How does a small protein hold on to a surface that mixes greasy side chains with long, positively charged ones? Hydrophobic groups favor burial, while charged and polar groups give up water readily only when offered a partner. The site here, on a 5-formyltetrahydrofolate cyclo-ligase from the TACK group, poses both problems. Every structure and binding effect below is computed, not measured, and may be mistaken.

Target sequence: MERLRVALPPYPCRGRIPNFKGADVAAGRLRQVKEYVEAKTVLVNPDSPQLHVRRMALLDGKSVVMPTPRLRQGFLLLTPERVKGRVDEACTIKGAFKYGLRLDELPEVDFIVEGSVAVDLDGNRLGKGGGYGDIEIGMAKSKRPDVAVATTVHSIQVVDRVPAGEQDYRVDYIATERALFKARLGSRVK

Starting binder, 64 residues: MKKLTLSPNEIVDEIERLIESGGELPPAQAEAMAKAAKNSDNLEFIVQDYTVIVKPSGKILIKR

Here is the predicted structure of the unmutated complex.
Amino acid sequence: MERLRVALPPYPCRGRIPNFKGADVAAGRLRQVKEYVEAKTVLVNPDSPQLHVRRMALLDGKSVVMPTPRLRQGFLLLTPERVKGRVDEACTIKGAFKYGLRLDELPEVDFIVEGSVAVDLDGNRLGKGGGYGDIEIGMAKSKRPDVAVATTVHSIQVVDRVPAGEQDYRVDYIATERALFKARLGSRVK
Amino acid sequence: MKKLTLSPNEIVDEIERLIESGGELPPAQAEAMAKAAKNSDNLEFIVQDYTVIVKPSGKILIKR
Repeated sequence: MERLRVALPPYPCRGRIPNFKGADVAAGRLRQVKEYVEAKTVLVNPDSPQLHVRRMALLDGKSVVMPTPRLRQGFLLLTPERVKGRVDEACTIKGAFKYGLRLDELPEVDFIVEGSVAVDLDGNRLGKGGGYGDIEIGMAKSKRPDVAVATTVHSIQVVDRVPAGEQDYRVDYIATERALFKARLGSRVK
Repeated sequence: MKKLTLSPNEIVDEIERLIESGGELPPAQAEAMAKAAKNSDNLEFIVQDYTVIVKPSGKILIKR
């Protein structure tokens, strides 16, 4: 029984949504990451907290590749041109299917943002199950081995140690509502 | 004061306090910060637009 898996922030009293409120701030910190600033195409997973990353990237003039849930239908490419005037809708899963170009395979991407249940300061992350985040990172790195990986999480999800498996990829940057950490080990060091 | 180890959030708490007050870390907290840097790698992060580097020695560099 892991605290983080069952202790996702409850509905806040009096209309506050702690994860949702912090998710936009966490996304915004990525503008302090050189690899994000320079990126033209970013891979951002479909989880709800990462909606703010997809929105920001499109507003920043970047193309967004979003994996479909469980990779059932490949990938969706969102470009600023395709979503012009409808960024808020396009950032949702349904909106991405409506405005996105369907791709069967992951194209080359310049930066990756994944969601995490937990992450540590070495960059080890725990996903929500199924291993799709690690599969997606692996696909991206097969085309560009040095691609940087970030995760956006709430500060409570940053823990002292996440167990690392052989098939798990680390992240390079950890953005929370409080801070932007550079992971000590990261994804580009073996 | 904390005397053993600091969680990642406690590290941010201490740095935010230093940024706002300009005080010093007590020796036990300085030692805990050094342990948070682990191994030979610096712990580097940005909080409130300040770049923070915590060295394994316990030295803390804060800059804009």

The binder's first helix lies against target residues Leu121, Ser155, Val158, Arg178 and Phe181. Its first strand pairs with the target's backbone at Leu180 and Lys182, and its second helix and the following loop meet the target's Arg184. Substitutions are always in the binder, and each mutant is built from and compared with the running best, initially this design.

With N42W and V47Q, predicted binding weakens sharply. Loop residue Asn42 only grazes the target's Arg184, as strand residue Val47 does Arg178 and Ala179. The mutant has no reliable pose, so its contacts cannot tell us why it suffers.

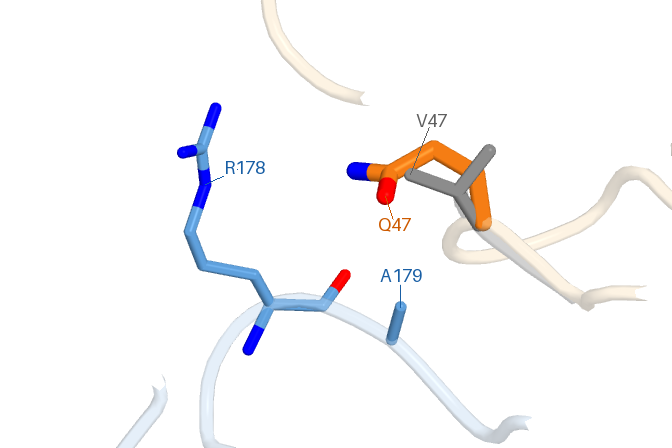
V47Q overlaid on the earlier pose near Arg178 and Ala179, with the old side chain gray, the new one orange and target residues blue. Throughout, dashed lines are the polar contacts of just the one model drawn; some don't hold up in repeat predictions, and the text doesn't count them.

The N9D, A36N, L43F mutant's engagement with the target likely fades a great deal. On the first helix, Asp9 forms a salt bridge to Arg178, replacing Asn9's hydrogen bond to the Ser155 backbone. Asn36 keeps Ala36's backbone bond to Arg184, and Phe43 extends the strand's packing from Leu121 to Phe181 and Arg184. The binder's Val12 loses Phe181, however, perhaps displaced by the new ring.

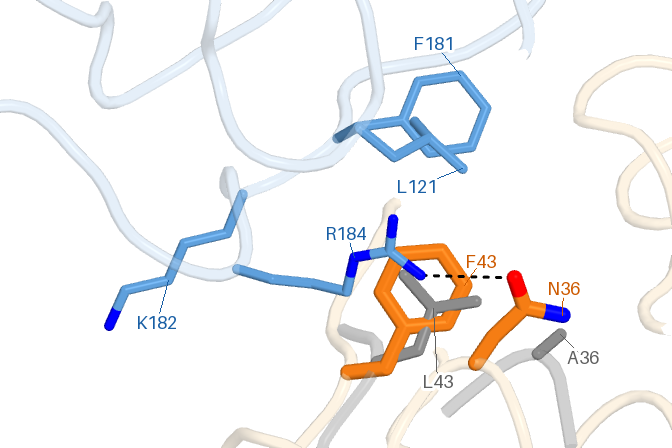
L43F and A36N with target residues Leu121, Phe181, Lys182 and Arg184.

Three changes are made to the binder: D13E, D41Y and I46Y. The predicted outcome is a steep decline. Glu13 preserves the salt bridge to Arg178, and Tyr41 adds Leu185 to the loop's contact with Arg184. Tyr46 still pairs with Leu180 but gives up Ile46's packing against Gln32, while Val12 slips off Arg178. These losses may outweigh the added surface.

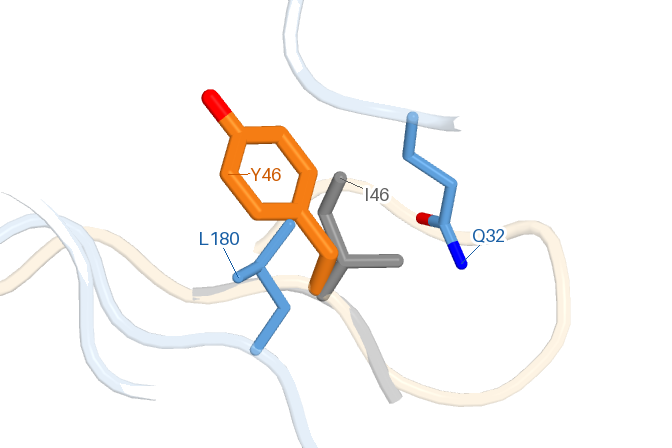
I46Y with target residues Gln32 and Leu180.

With N9T, V12D and I46W, modelled binding drops heavily. No dependable pose emerges. Val12 normally rests on Arg178 and Phe181, and a carboxylate could be costly beside that aromatic ring, though the altered side chains facing Ser155 and Leu180 could equally be responsible.

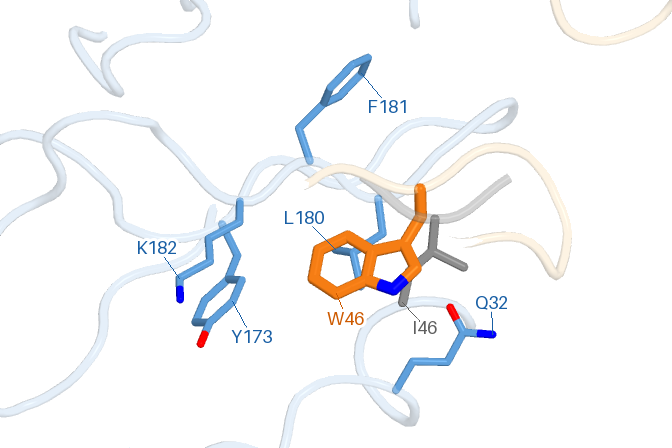
I46W overlaid on the earlier pose near Gln32, Leu180 and Lys182.

The A36Y, E44Y, D49L mutant likely engages the target far less well. Tyr36 keeps the backbone bond, packs against Leu121 and Arg184, and hydrogen-bonds to Asp160, but the binder's Leu43 loses Leu121. Tyr44 retains the pairing with Lys182 without Glu44's complementary charge, and Leu49 cannot make Asp49's hydrogen bond to Gln32. New contacts can come at the expense of old ones.

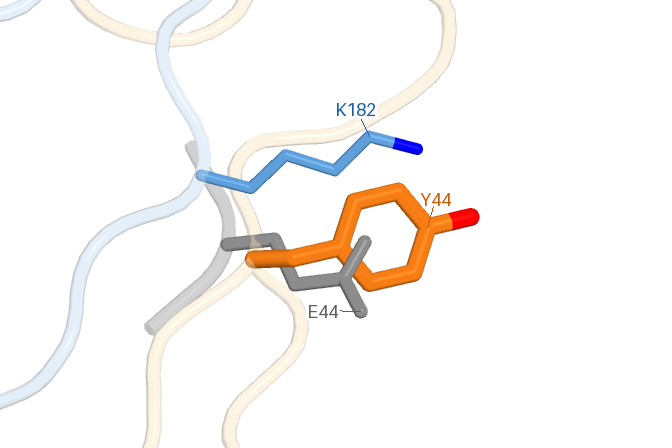
E44Y beside the target's Lys182.

The binder next receives K38H and N42T. The expected outcome is a decline. His38 removes a positive charge from beside Arg184, which sounds helpful, but also loses Lys38's packing against it. Thr42 remains as marginal a contact as Asn42.

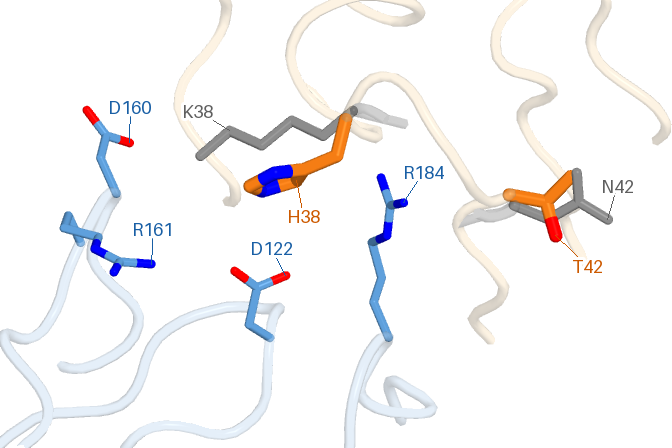
K38H and N42T near target residues Asp122, Asp160, Arg161 and Arg184.

With P8A and K38R, predicted binding improves. Ala8 touches Val158, where Pro8 touched Leu121 too, and Arg38 still puts like charge near Arg184. The gain appears next door to Ala8: Asn9 trades its bond to the Ser155 backbone for hydrogen bonds to the Ser155 side chain and to Arg178, using its own backbone as well for the latter. Removing proline's ring may let the helix settle differently, although neither substitution is tested alone. Both are carried forward in the new running best.

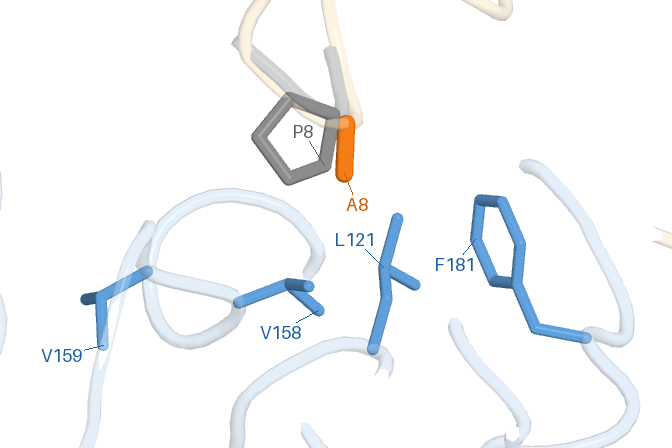
P8A among target residues Leu121, Val158, Val159 and Phe181.

The N9Q, L25F mutant's hold on the target likely loosens. Gln9 still leans on Ser155 but loses Asn9's hydrogen bonds, suggesting that an extra methylene misplaces the amide. Loop position 25 makes no lasting contact with either side chain.

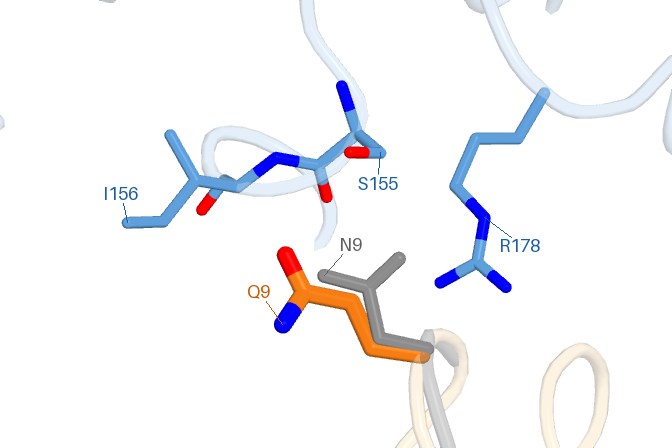
N9Q with target residues Ser155, Ile156 and Arg178.

Now A8G, A36Q and L43V are introduced. The computed result is a large decline. No trustworthy pose is found. Glycine removes the methyl group that meets Val158 and tends to destabilize helices, while valine shortens a side chain now resting on Arg184. Either could matter, as could enlarging Ala36.

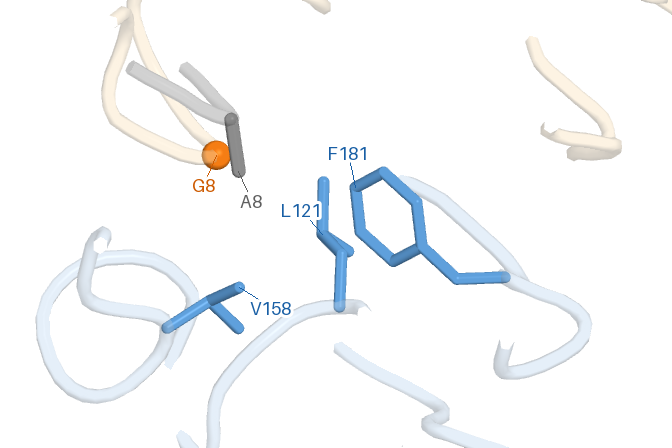
A8G near target residues Leu121, Val158 and Phe181.

With V12W, R38Q and S40Y, binding is predicted to weaken greatly. The pose is again uncertain. Large rings replace Val12, against Arg178 and Phe181, and Ser40, against Arg184. Crowding may outweigh any relief from neutralizing position 38.

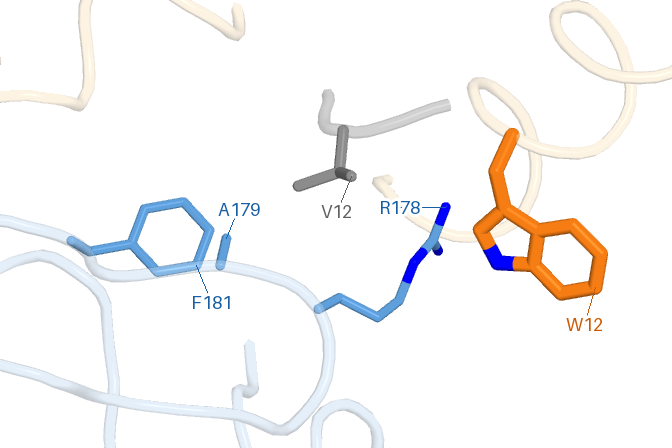
V12W overlaid on the earlier pose near Arg178, Ala179 and Phe181.

The L6K, N9Q mutant's engagement likely falls off steeply. It cannot be placed with confidence. Asn9's bonds to Ser155 and Arg178 are at stake again, and although Leu6 has no steady target contact, a charge there might disturb the binder's own fold.

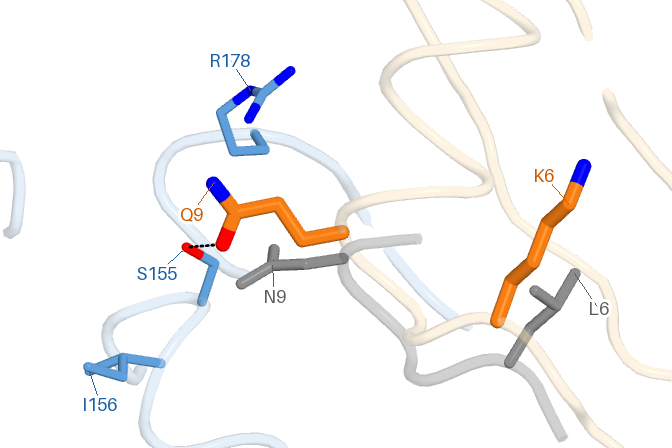
N9Q and L6K near target residues Ser155, Ile156 and Arg178.

The next substitutions are A8M and A36E. The modelled outcome is a severe decline. Long side chains replace alanines that sit close to Val158 and Arg184. A poor fit is plausible, but there is no reliable pose to confirm it.

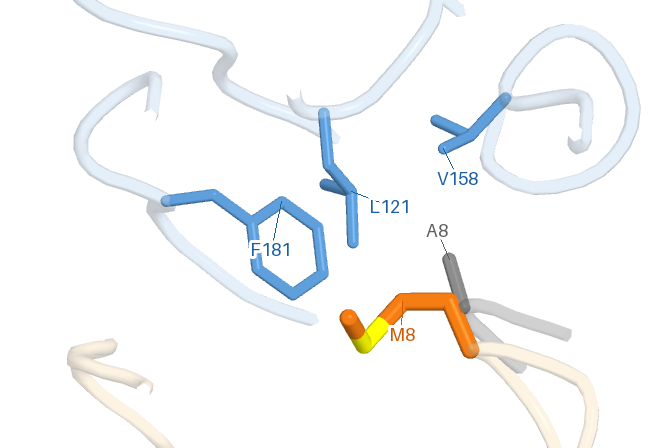
A8M near target residues Leu121, Val158 and Phe181.

With A8W and N9E, expected binding becomes much weaker. This mutant also lacks a credible pose. Tryptophan may be too large for the space by Val158, and glutamate, despite complementing Arg178 in charge, lacks Asn9's ability to donate side-chain hydrogen bonds.

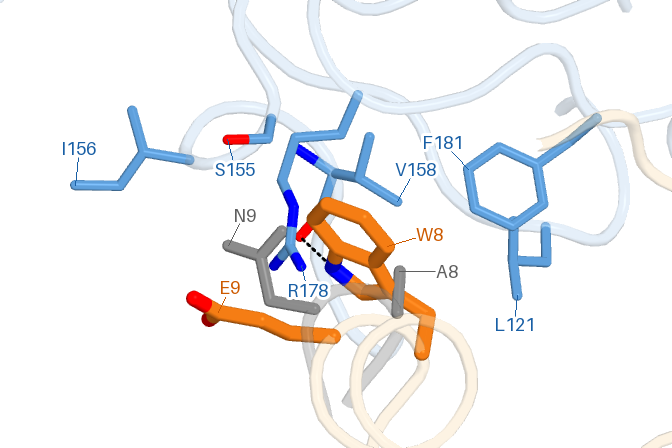
A8W and N9E near target residues Leu121, Ser155, Val158, Arg178 and Phe181.

The K3S, F45V, Q48G mutant's engagement with the target likely strengthens. Val45 packs against Phe181 as Phe45 did, and its branched side chain suits a strand. Gly48 makes a backbone hydrogen bond to Gln32 that Gln48 lacked, perhaps because glycine lets the loop bend more freely. Position 3 stays clear of the target. The credit cannot be divided, and all three substitutions join the running best.

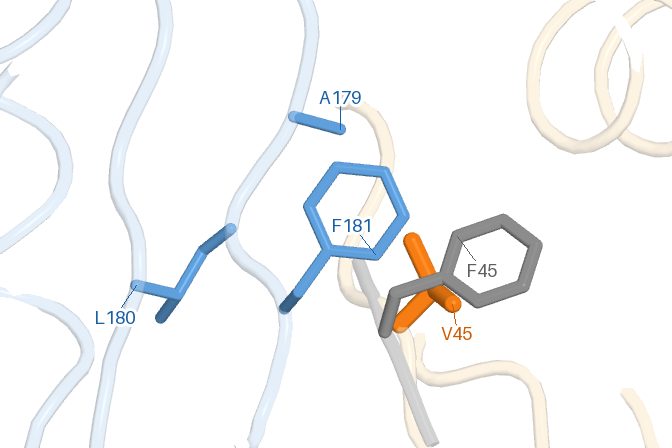
F45V with target residues Ala179, Leu180 and Phe181.

The binder then takes N9Q and M33S. The predicted result is a large decline. This time Gln9 hydrogen-bonds to Ser155 and Arg178, so glutamine can reach both, but its backbone no longer bonds to Arg178. Position 33, on the second helix, has no steady target contact, yet Ala36 loses Arg184 while Leu43 gains Leu121 and Phe181, hinting that the binder has shifted.

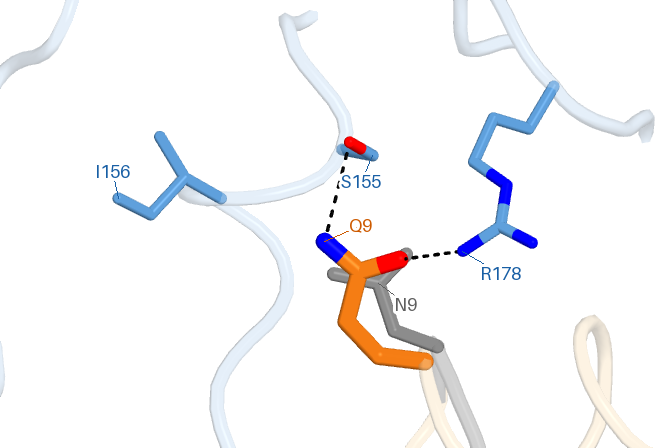
N9Q beside target residues Ser155, Ile156 and Arg178.

With N9Q, A37L and N39D, computed binding is far weaker. Gln9 again bonds to Ser155 and Arg178 without the backbone link, and Ala36 again lets go of Arg184. Leu37, like Ala37, makes no lasting contact, and Asp39 loses Asn39's faint touch on Arg184 and Leu185. The recurring backbone losses may be what costs most.

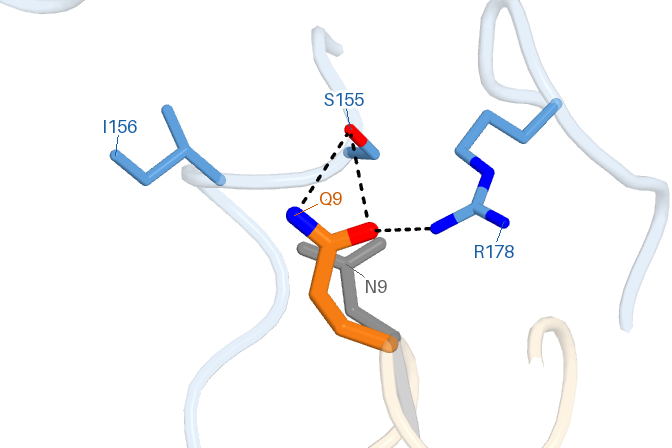
N9Q and the target's Ser155, Ile156 and Arg178.

The N9D, N39D, K55N mutant's engagement likely fades. Asp9 keeps the Ser155 bond and the backbone link to Arg178, and adds a salt bridge to that arginine. Asp39 gives up only a glancing contact, and position 55, on the second strand, stays off the target. The contacts do not explain this result.

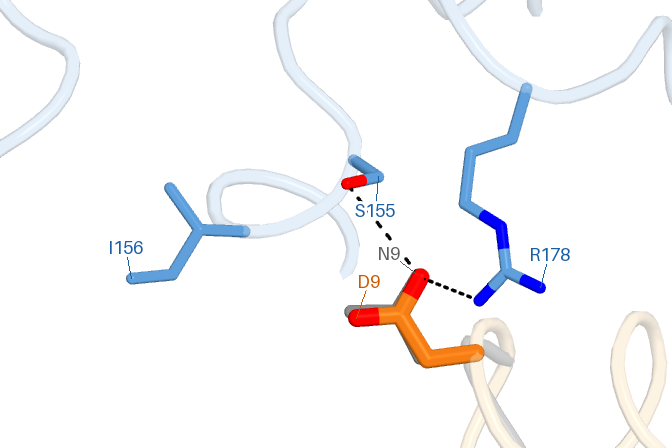
N9D with target residues Ser155, Ile156 and Arg178.

Two changes are made to the binder: M33S and A36D. The expected outcome is a decline. Asp36 forms no salt bridge to Arg184 and loses Ala36's backbone bond, while Asn9 loses its backbone link to Arg178. Leu43 gains Leu121 and Phe181, as in the earlier M33S mutant, so Met33 may help position the binder from within.

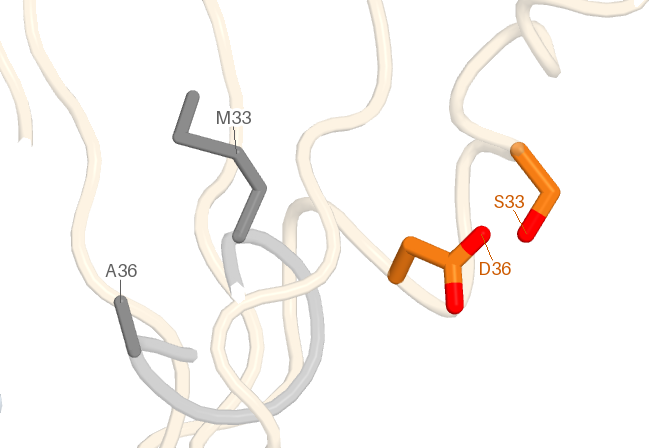
A36D and M33S, with the old binder overlaid on the new pose.

The best design overall carries K3S, P8A, K38R, F45V and Q48G. Its modelled interface is confident, and it is predicted to bind far better than the starting design.

Final sequence: MKSLTLSANEIVDEIERLIESGGELPPAQAEAMAKAARNSDNLEVIVGDYTVIVKPSGKILIKR

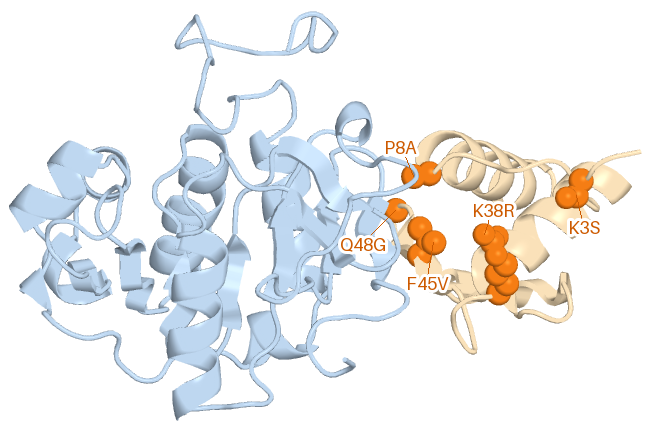
The final complex, with the target pale blue, the binder pale orange and side chains that differ from the start as orange spheres.

What, then, does this target want? On the binder's first helix, the predictions favor a small Ala8 against Leu121 and Val158, the short amide of Asn9 between Ser155 and Arg178, and a compact hydrophobic Val12 against Arg178 and Phe181. Acidic side chains at 13 and 16 supply salt bridges to Arg178. Along the strand, they favor Glu44 and Ile46 pairing with the backbone of Lys182 and Leu180, with branched hydrophobic Val45 and Ile46 covering Phe181, Leu180 and Gln32. A flexible Gly48 offers its backbone to Gln32, while small Ala36 and Ser40 meet Arg184.

The predictions discourage replacing Asn9 or Met33, enlarging Ala8 or Ala36, putting aromatic rings at 12 or 46, and adding acids simply because an arginine is near. These substitutions all come in combinations, so each warning is tentative. Taken together, the predictions favor modest side chains that preserve the backbone hydrogen bonds over bulkier ones that merely touch more of the target.